# A helical minibinder against a basic face of a MarR regulator

A surface crowded with arginines poses an awkward chemical problem. Its long, flexible side chains attract carboxylates but are already well solvated, and a binder has to pair with them while also covering the nonpolar patches in between. This site, on a MarR-family DNA-binding transcriptional regulator from Bacillota, combined a strongly basic helix bearing a tryptophan with a neighbouring region of prolines, threonines and leucines.

Target sequence: MKKENFSVEIVELERLLRWVSTSIKRKGREILSDFEITPPQFEALLYMIKEGELTISELSNKMFLACSTITDLVDRMEKNQLVERVRDSRDRRVVRIRVLEKGDKLIDEVLDARRAYLQEALSDINTEHKQMIIEALNAIHQRTGAECEFLIKE

Starting 94-residue minibinder: DDEVIELFEEFMALFFAVMANNPDMSGEDRVMLVEIYEDADDIFIMIIEEDDSEDESDDSEFEIAYEEFLEYVRELKRFIRKWRRRRRRRRRRR

A model of the two together, with the target as the first chain:
């Protein structure tokens, strides 16, 4: 089994993206623990805020989780008054999930907490270098963005 | 390096034992355990890759990665402990 030889830059990029991604994800879980919301619940809320009211099946497809798992997390979010089930206006047999005001507010607070962490973590990096990082990340995103269904790491 | 491998094997054994032996664990709890494990595995691979390279000048990156891995071990143990407490409360109905 022979492996391809990759440039030093590609090896380093894969390694750094992997490390940064896992580090930020772990910190995100730590931040979420103060808000009584789990990472999959937070992700589901983000999808619904961006795309509107979704069914269990639609969330299952977007998050790559079994429908039974999505049902469980929606049940917990509904019990915590973050979302509610509503009947589809065109087909009352279809049930969609709507984000409630408490859910919207919670998302804003979590995002602000994540930004505060990032601000502190990058506090000694000047604005010019932060802009360079933004440009590099945008370049990567643009070249991988058509496959954005991979927002969740596998 | 034998130390980190032993620690990862211990971590892996704990993860798989919890996943195999607790059919009453919710799907959401299983997803959270899997994510902790996968993140830790990614960091572990990075530690091993640094160890296999020629003696480099970047010992601080190895130490940072090792400390990050320890945080995942702690995170997994905390999650399991909290989950076990929730399970006990349900069984006691208090």
């Amino acid at each position: 089994m022979k492996k391809e030889n990759f440039s030093v830059e590609i090896v380093e990029l894969e390694r750094l993206l992997r490390w940064v991604s896992t580090s930020i994800k772990r910190k995100g879980r730590e931040i979420l623990s103060d808000f009584e919301i789990t990472p999959p619940q937070f992700e589901a809320l983000l999808y619904m805020i961006k795309e509107g009211e979704l069914t269990i099946s639609e969330l299952s497809n977007k998050m790559f989780l079994a429908c039974s798992t999505i049902t469980d997390l929606v049940d917990r979010m509904e019990k915590n008054q973050l979302v509610e089930r509503v009947r589809d206006s065109r087909d009352r047999r279809v049930v969609r999930i709507r984000v409630l005001e408490k859910g919207d507010k919670l998302i804003d607070e979590v995002l602000d907490a994540r930004r505060a962490y990032l601000q502190e973590a990058l506090s000694d990096i000047n604005t010019e270098h932060k802009q360079m990082i933004i440009e590099a990340l945008n370049a990567i995103h643009q070249r991988t963005g058509a496959e954005c269904e991979f927002l969740i790491k596998e | 390096d034998d130390e980190v491998i032993e620690l990862f094997e211990e971590f892996m054994a704990l993860f798989f034992a919890v996943m195999a032996n607790n059919p009453d664990m919710s799907g959401e709890d299983r997803v959270m355990l899997v994510e902790i494990y996968e993140d830790a595995d990614d960091i572990f691979i990075m530690i091993i890759e640094e160890d296999d390279s020629e003696d480099e000048s970047d010992d601080s990156e190895f130490e940072i990665a090792y400390e990050e891995f320890l945080e995942y071990v702690r995170e997994l143990k905390r999650f399991i402990r909290k989950w076990r407490r929730r399970r006990r409360r349900r069984r006691r109905r208090r």

Nothing was tested at the bench; all structures and effects on binding are model predictions.

The starting design engaged the target mainly through its second and third helices. Binder E28 reached target T38, Q41 and R76, binder D39 paired with target K25 and R29, and binder I43, M46 and I64 lay against target W19. Each candidate was made from the current lead and compared with it. All mutations below are in the binder.

## Around target W19 and the flanking arginines

The first candidate combined M46→L and E75→D, and its rank was essentially unchanged. Methionine had touched target W19, while leucine also reached target R15 and R18. The shorter aspartate at 75 lost the salt bridge to target R29 and only grazed R26 and R29. A gain and a loss may have cancelled, or both may have been minor. The starting design remained the lead.

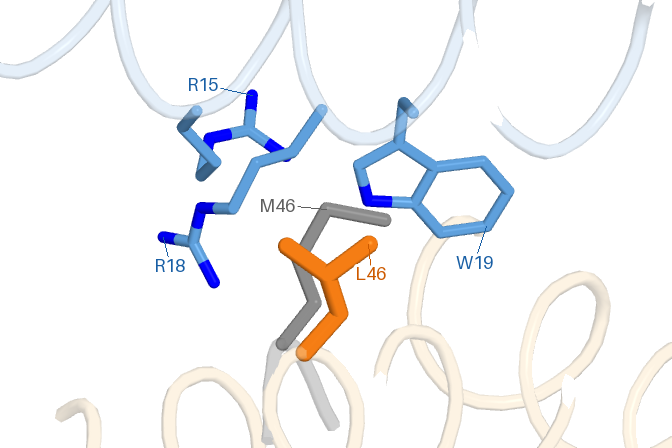
M46→L beside target R15, R18 and W19, with the old side chain in gray, the new one in orange and target residues in blue, as in all close-ups. Only one of the repeated predictions is pictured each time, with dashes for its possible hydrogen bonds; only those that persist from model to model count as bonds in the text.

Pairing M46→L with A65→L gave a candidate that ranked higher and became the current lead. Leucine 46 rested on target R18 and W19, and binder position 65, where alanine had made no lasting contact, now met W19 too. Binder E68 gained a hydrogen bond to that tryptophan, while binder I43 lost contact with it. Fuller enclosure of the indole is a plausible explanation, though neither leucine was tested alone.

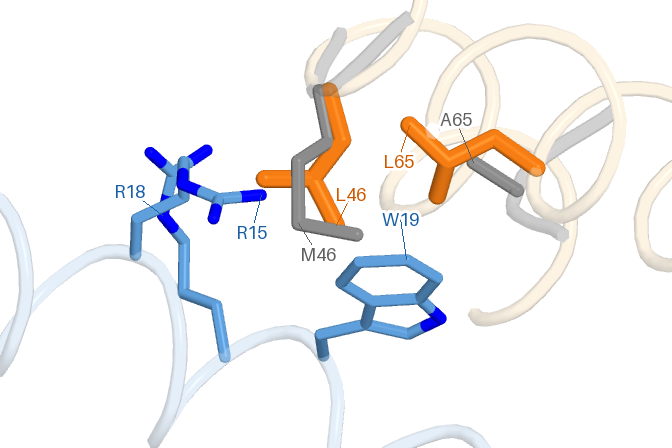
M46→L and A65→L with target R15, R18 and W19.

With E28→L and E61→L, the modelled interaction got weaker, and the candidate was dropped. Leucine 28 found nonpolar contacts with target P40, T69, L73 and R76, but gave up the glutamate's hydrogen bonds to T38 and Q41 and its salt bridge to R76. Leucine 61 stayed on target W19 but could not pair with R15. The added packing apparently did not repay the combined polar losses.

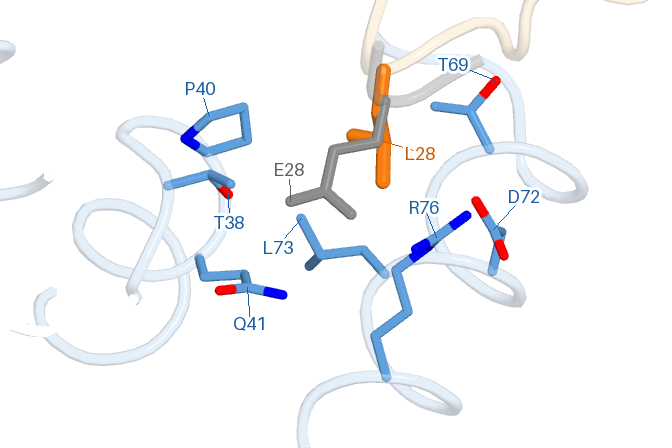
E28→L among target T38, P40, Q41, T69, L73 and R76.

E75→Q alone was expected to be a weaker binder and was not kept. Its salt bridge to target R29 became a neutral hydrogen bond. Since aspartate had been tolerated here alongside M46→L even without the bridge, negative charge near the arginines may have mattered more than the exact pairing.

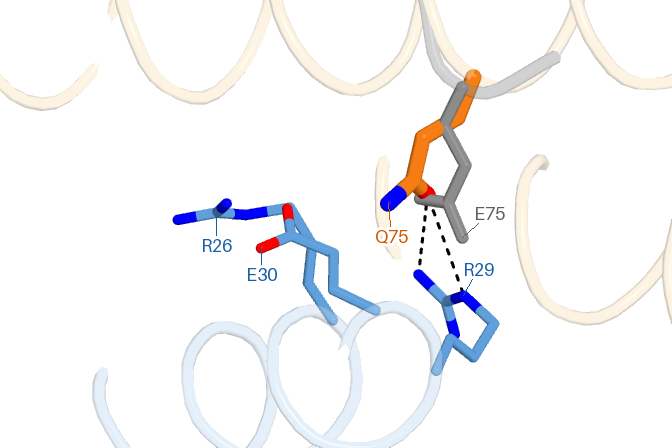
E75→Q near target R26, R29 and E30.

## Along the target helix from R18 to R29

D29→E, D39→Y and E68→V together ranked far lower. The model could not place this candidate reliably, so only the former contacts offered clues. Binder D29 had merely brushed target R76, whereas D39 had bridged to target K25 and R29, and E68 had hydrogen-bonded to target W19. Losing either of those polar interactions could have been costly, and the lead stood.

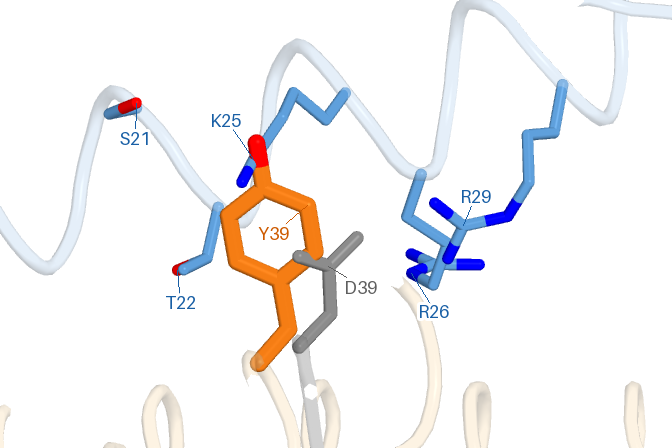
D39→Y, laid onto the earlier design's pose, with target T22, K25, R26 and R29.

The modelled interface deteriorated sharply with D29→A, D39→W and I45→H, leaving no dependable arrangement and nothing to carry forward. Binder D29 and I45 had been peripheral, the latter just skimming target R18. Suspicion therefore fell on the bulky, uncharged tryptophan facing target K25 and R29, though its effect was not isolated.

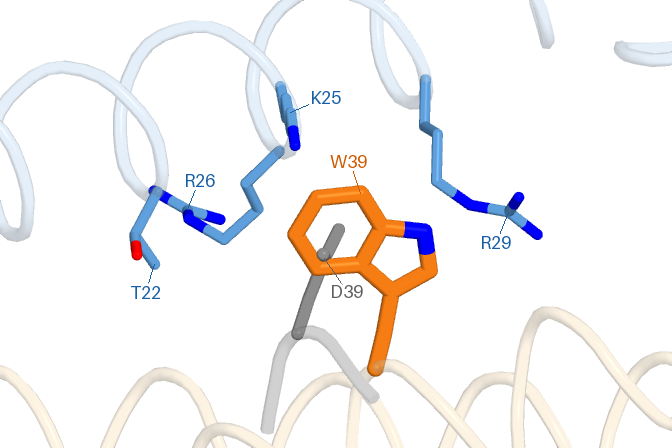
D39→W facing target T22, K25, R26 and R29.

A candidate carrying L46→V and E71→Y was predicted to bind far more weakly and was discarded, its position on the target uncertain. Binder L46 had covered target R18 and W19, and E71 had lain along target R26. Valine is shorter than leucine and less suited to a helix, while tyrosine replaced an acid with a large ring. Either could have been responsible.

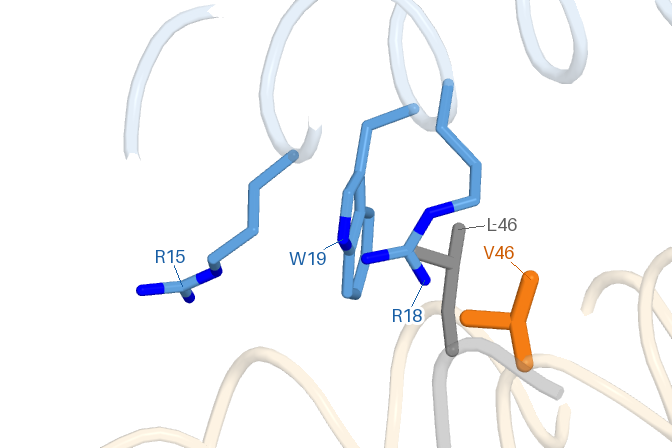
L46→V next to target R15, R18 and W19.

M32→I, D39→K and L65→A ranked far below the lead, with no trustworthy complex. Binder M32 had rested on target P39 and P40, and the return to alanine removed the leucine that had met target W19. Lysine at 39 would have faced target K25 and R29 with a like charge. That repulsion seemed the likeliest problem, but the mutations could not be separated.

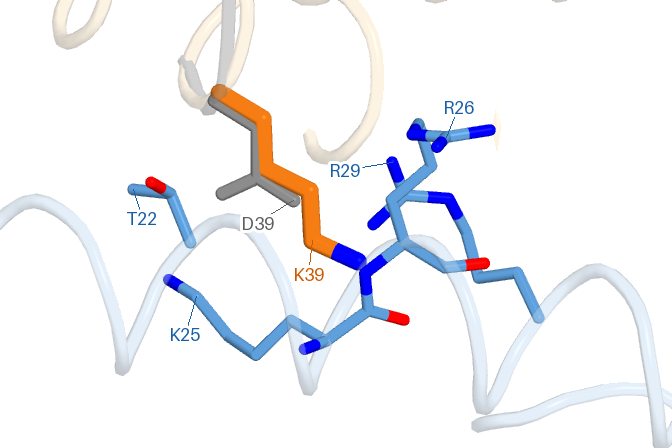
D39→K, superimposed on the earlier design's pose, with target T22, K25, R26 and R29.

D29→Y with E75→R was expected to be a much weaker binder, and it too was set aside without a settled pose. The tyrosine replaced an acid at the fringe of target R76, and the arginine replaced the salt-bridge partner of target R29. The result fitted a preference for negative charge at 75, without proving it.

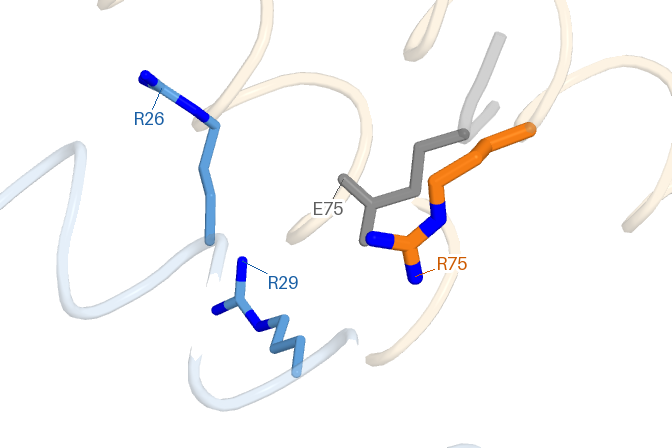
E75→R opposite target R26 and R29.

When E68→M was tried alone, the modelled interaction became much weaker and no reliable docking emerged, so the lead was retained. The glutamate had both lain against target W19 and hydrogen-bonded to it. Methionine offers similar length but no charge and little hydrogen bonding, which suggested that this side of the tryptophan called for a polar partner.

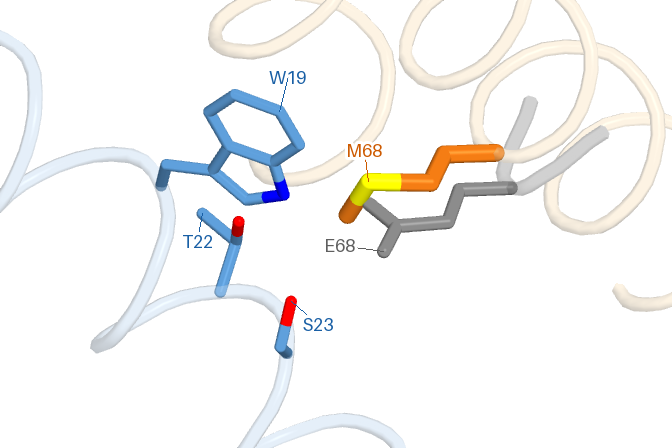
E68→M beside target W19, T22 and S23.

## Between target T38 and R76

E28→R ranked far lower and was rejected, as the model could no longer settle on a binding mode. The glutamate had hydrogen-bonded to target T38 and Q41 while pairing with R76. Arginine probably disrupted that network and brought one positive charge up against another.

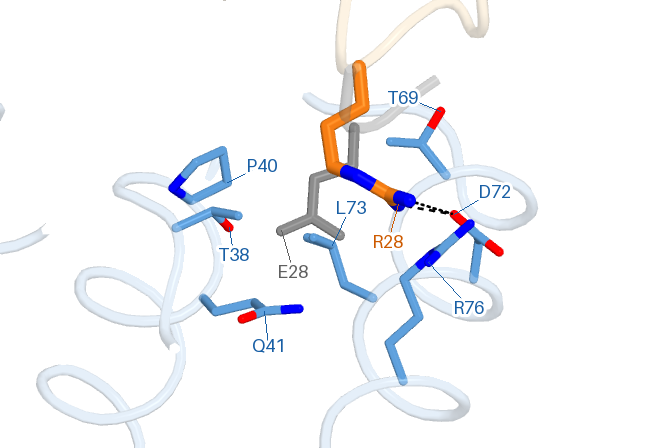
E28→R among target T38, P40, Q41, L73 and R76.

For G27→H, E28→T and E75→D, the modelled interface deteriorated badly and the pose was unresolved, leaving the lead in place. Binder G27 had only skirted target T69 and D72. Threonine at 28 lacked the charge and probably the reach for the glutamate's network, and aspartate at 75 had earlier fallen short of target R29. Their shares of the loss were unknown.

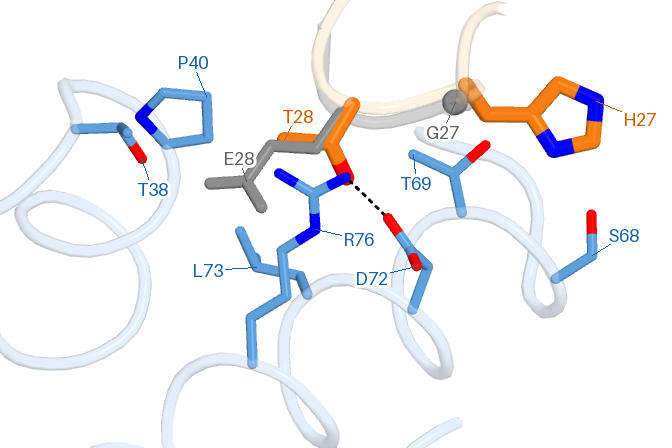
E28→T and G27→H near target T38, P40, T69, D72 and R76.

## Around target T22

D59→E and E68→D left the ranking about level, and the lead did not change. Neither acid at 59 made a persistent contact with the target. Aspartate 68 gave up packing against target W19 but kept the hydrogen bond and added a salt bridge to target R26. Set beside the methionine result, this suggested that the carboxylate mattered more than chain length.

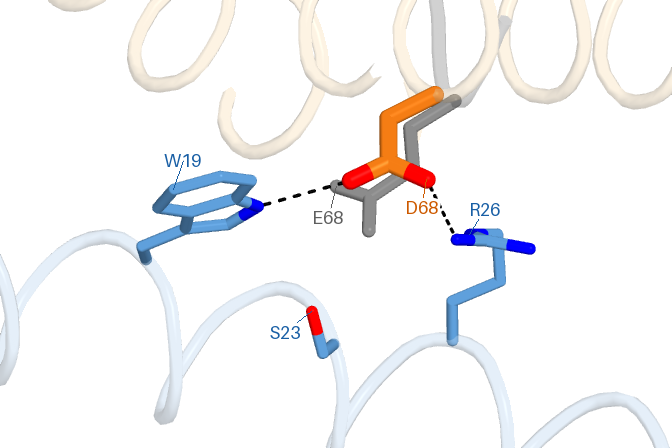
D68, from E68→D, with target W19, S23 and R26.

D42→T was predicted to bind much more tightly and became the current lead. In the preceding lead, the aspartate had scarcely reached target T22 and had formed no salt bridge, whereas threonine packed against target R18. Replacing an unpaired charge with a small, partly nonpolar side chain may have lowered the cost of shedding water. The modest contact change did not fully explain so large a gain.

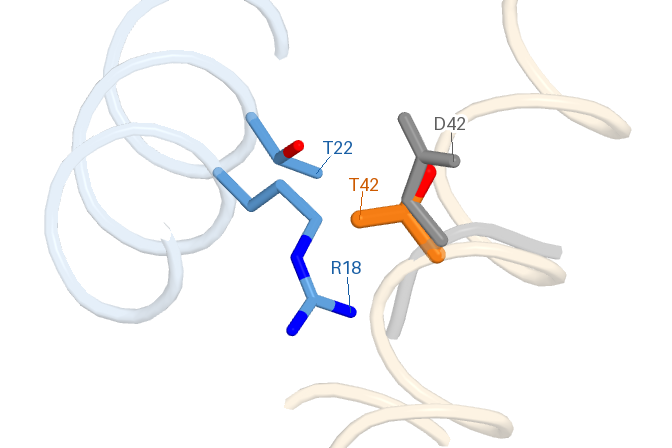
D42→T beside target R18 and T22.

D39→Y, now on its own, ranked far lower and was not adopted. The tyrosine lay against target T22, K25 and R29 and even hydrogen-bonded to K25, but the aspartate's salt bridges to K25 and R29 were gone. Packing apparently could not replace charge here, which agreed with every earlier candidate that had changed this residue.

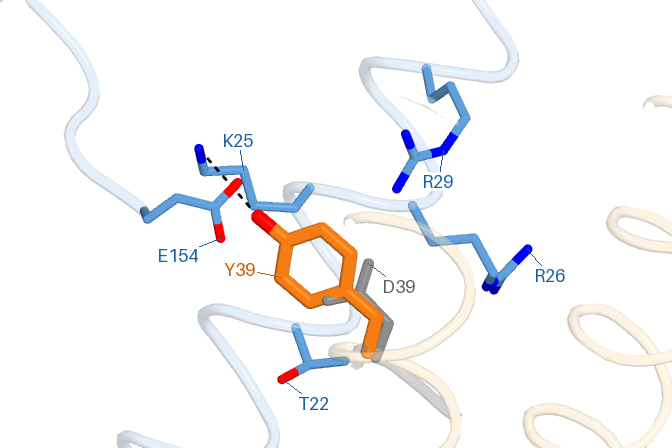
D39→Y with target T22, K25, R26 and R29.

The combination of I43→L and L46→F was expected to be a far weaker binder, so the lead held. Position 43 lost its contact with target T22, while phenylalanine 46 touched the same target residues as leucine had: R15, R18 and W19. Binder E61 and E68 both lost contact with W19, although E68 gained a salt bridge to target R26. Either mutation may have disturbed the fit around the tryptophan.

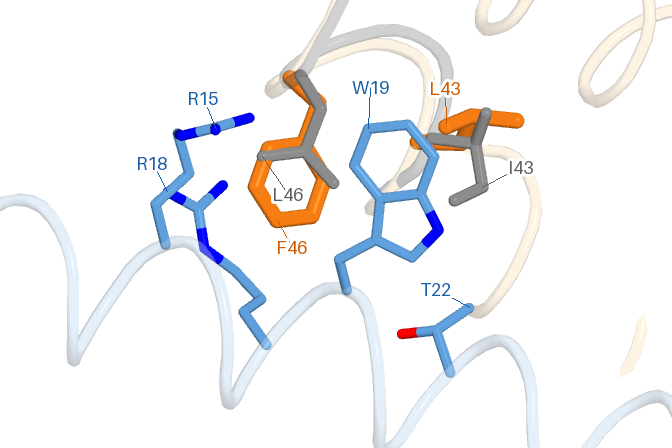
L46→F and I43→L with target R15, R18, W19 and T22.

## Target P40, T69 and R26

With G27→Q, M32→I and E71→L, the modelled interface improved, and this candidate became the current lead. Glutamine 27 rested on target T69, which glycine had hardly reached. Isoleucine 32 kept target P39 and P40 and added T38, and leucine 71 lay along target R26, which the glutamate had by then only grazed. Binder E28 gained contact with target P40, while E68 stopped packing on W19. Closer packing at the edges probably helped, but no single mutation could be credited.

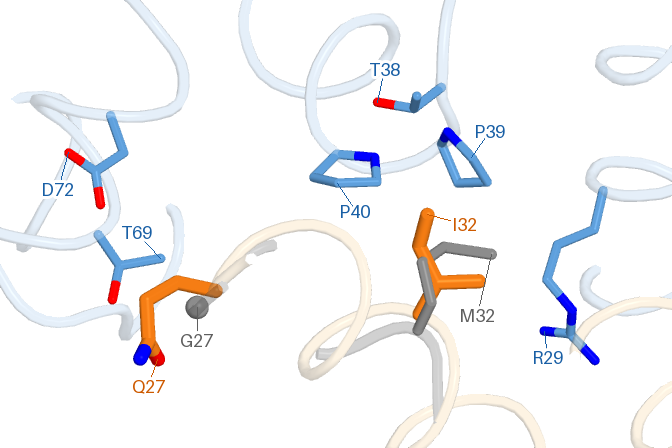
M32→I and G27→Q near target T38, P39, P40 and T69.

## What this surface asks of a binder

That lead was the best design overall. It carried G27→Q, M32→I, D42→T, M46→L, A65→L and E71→L, ranked far above the start and had a confidently predicted interface.

Final sequence: DDEVIELFEEFMALFFAVMANNPDMSQEDRVILVEIYEDADTIFILIIEEDDSEDESDDSEFEILYEEFLLYVRELKRFIRKWRRRRRRRRRRR

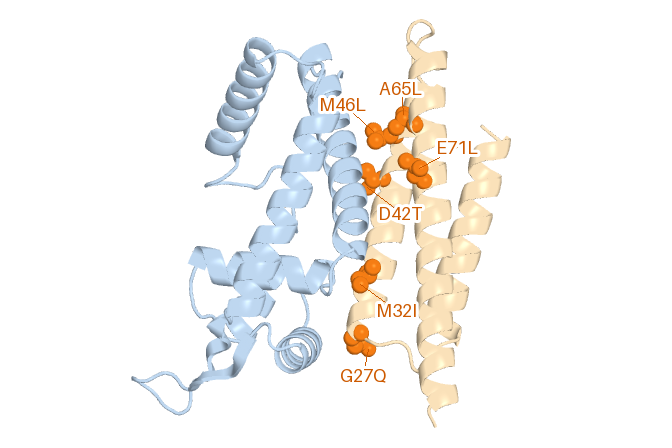
The whole final complex, with the target in pale blue, the binder in pale orange and side chains that differ from the start as orange spheres.

The predictions favored acids at specific binder positions: E28 for target T38, Q41 and R76, D39 for target K25 and R29, and E75 for target R29. Position 68 accepted either acid, and its glutamate ended up hydrogen-bonded to target W19 and S23. Binder E49 and E61 paired with target R18 and R15, although neither was tested alone. Position 42 did much better with threonine than with an unpaired aspartate, and in the final complex that threonine rested on target T22.

Between the charges, the favored designs used aliphatic side chains: binder L46, I64 and L65 around target W19, I43 on target T22, I32 on target T38 through P40, and L71 along target R26. The predictions argued against neutralizing or reversing the anchoring acids, even in exchange for more packing. Every candidate that introduced an aromatic ring also ranked far lower, though only D39→Y was isolated. Overall, the model favored carboxylates with definite partners and compact packing groups between them.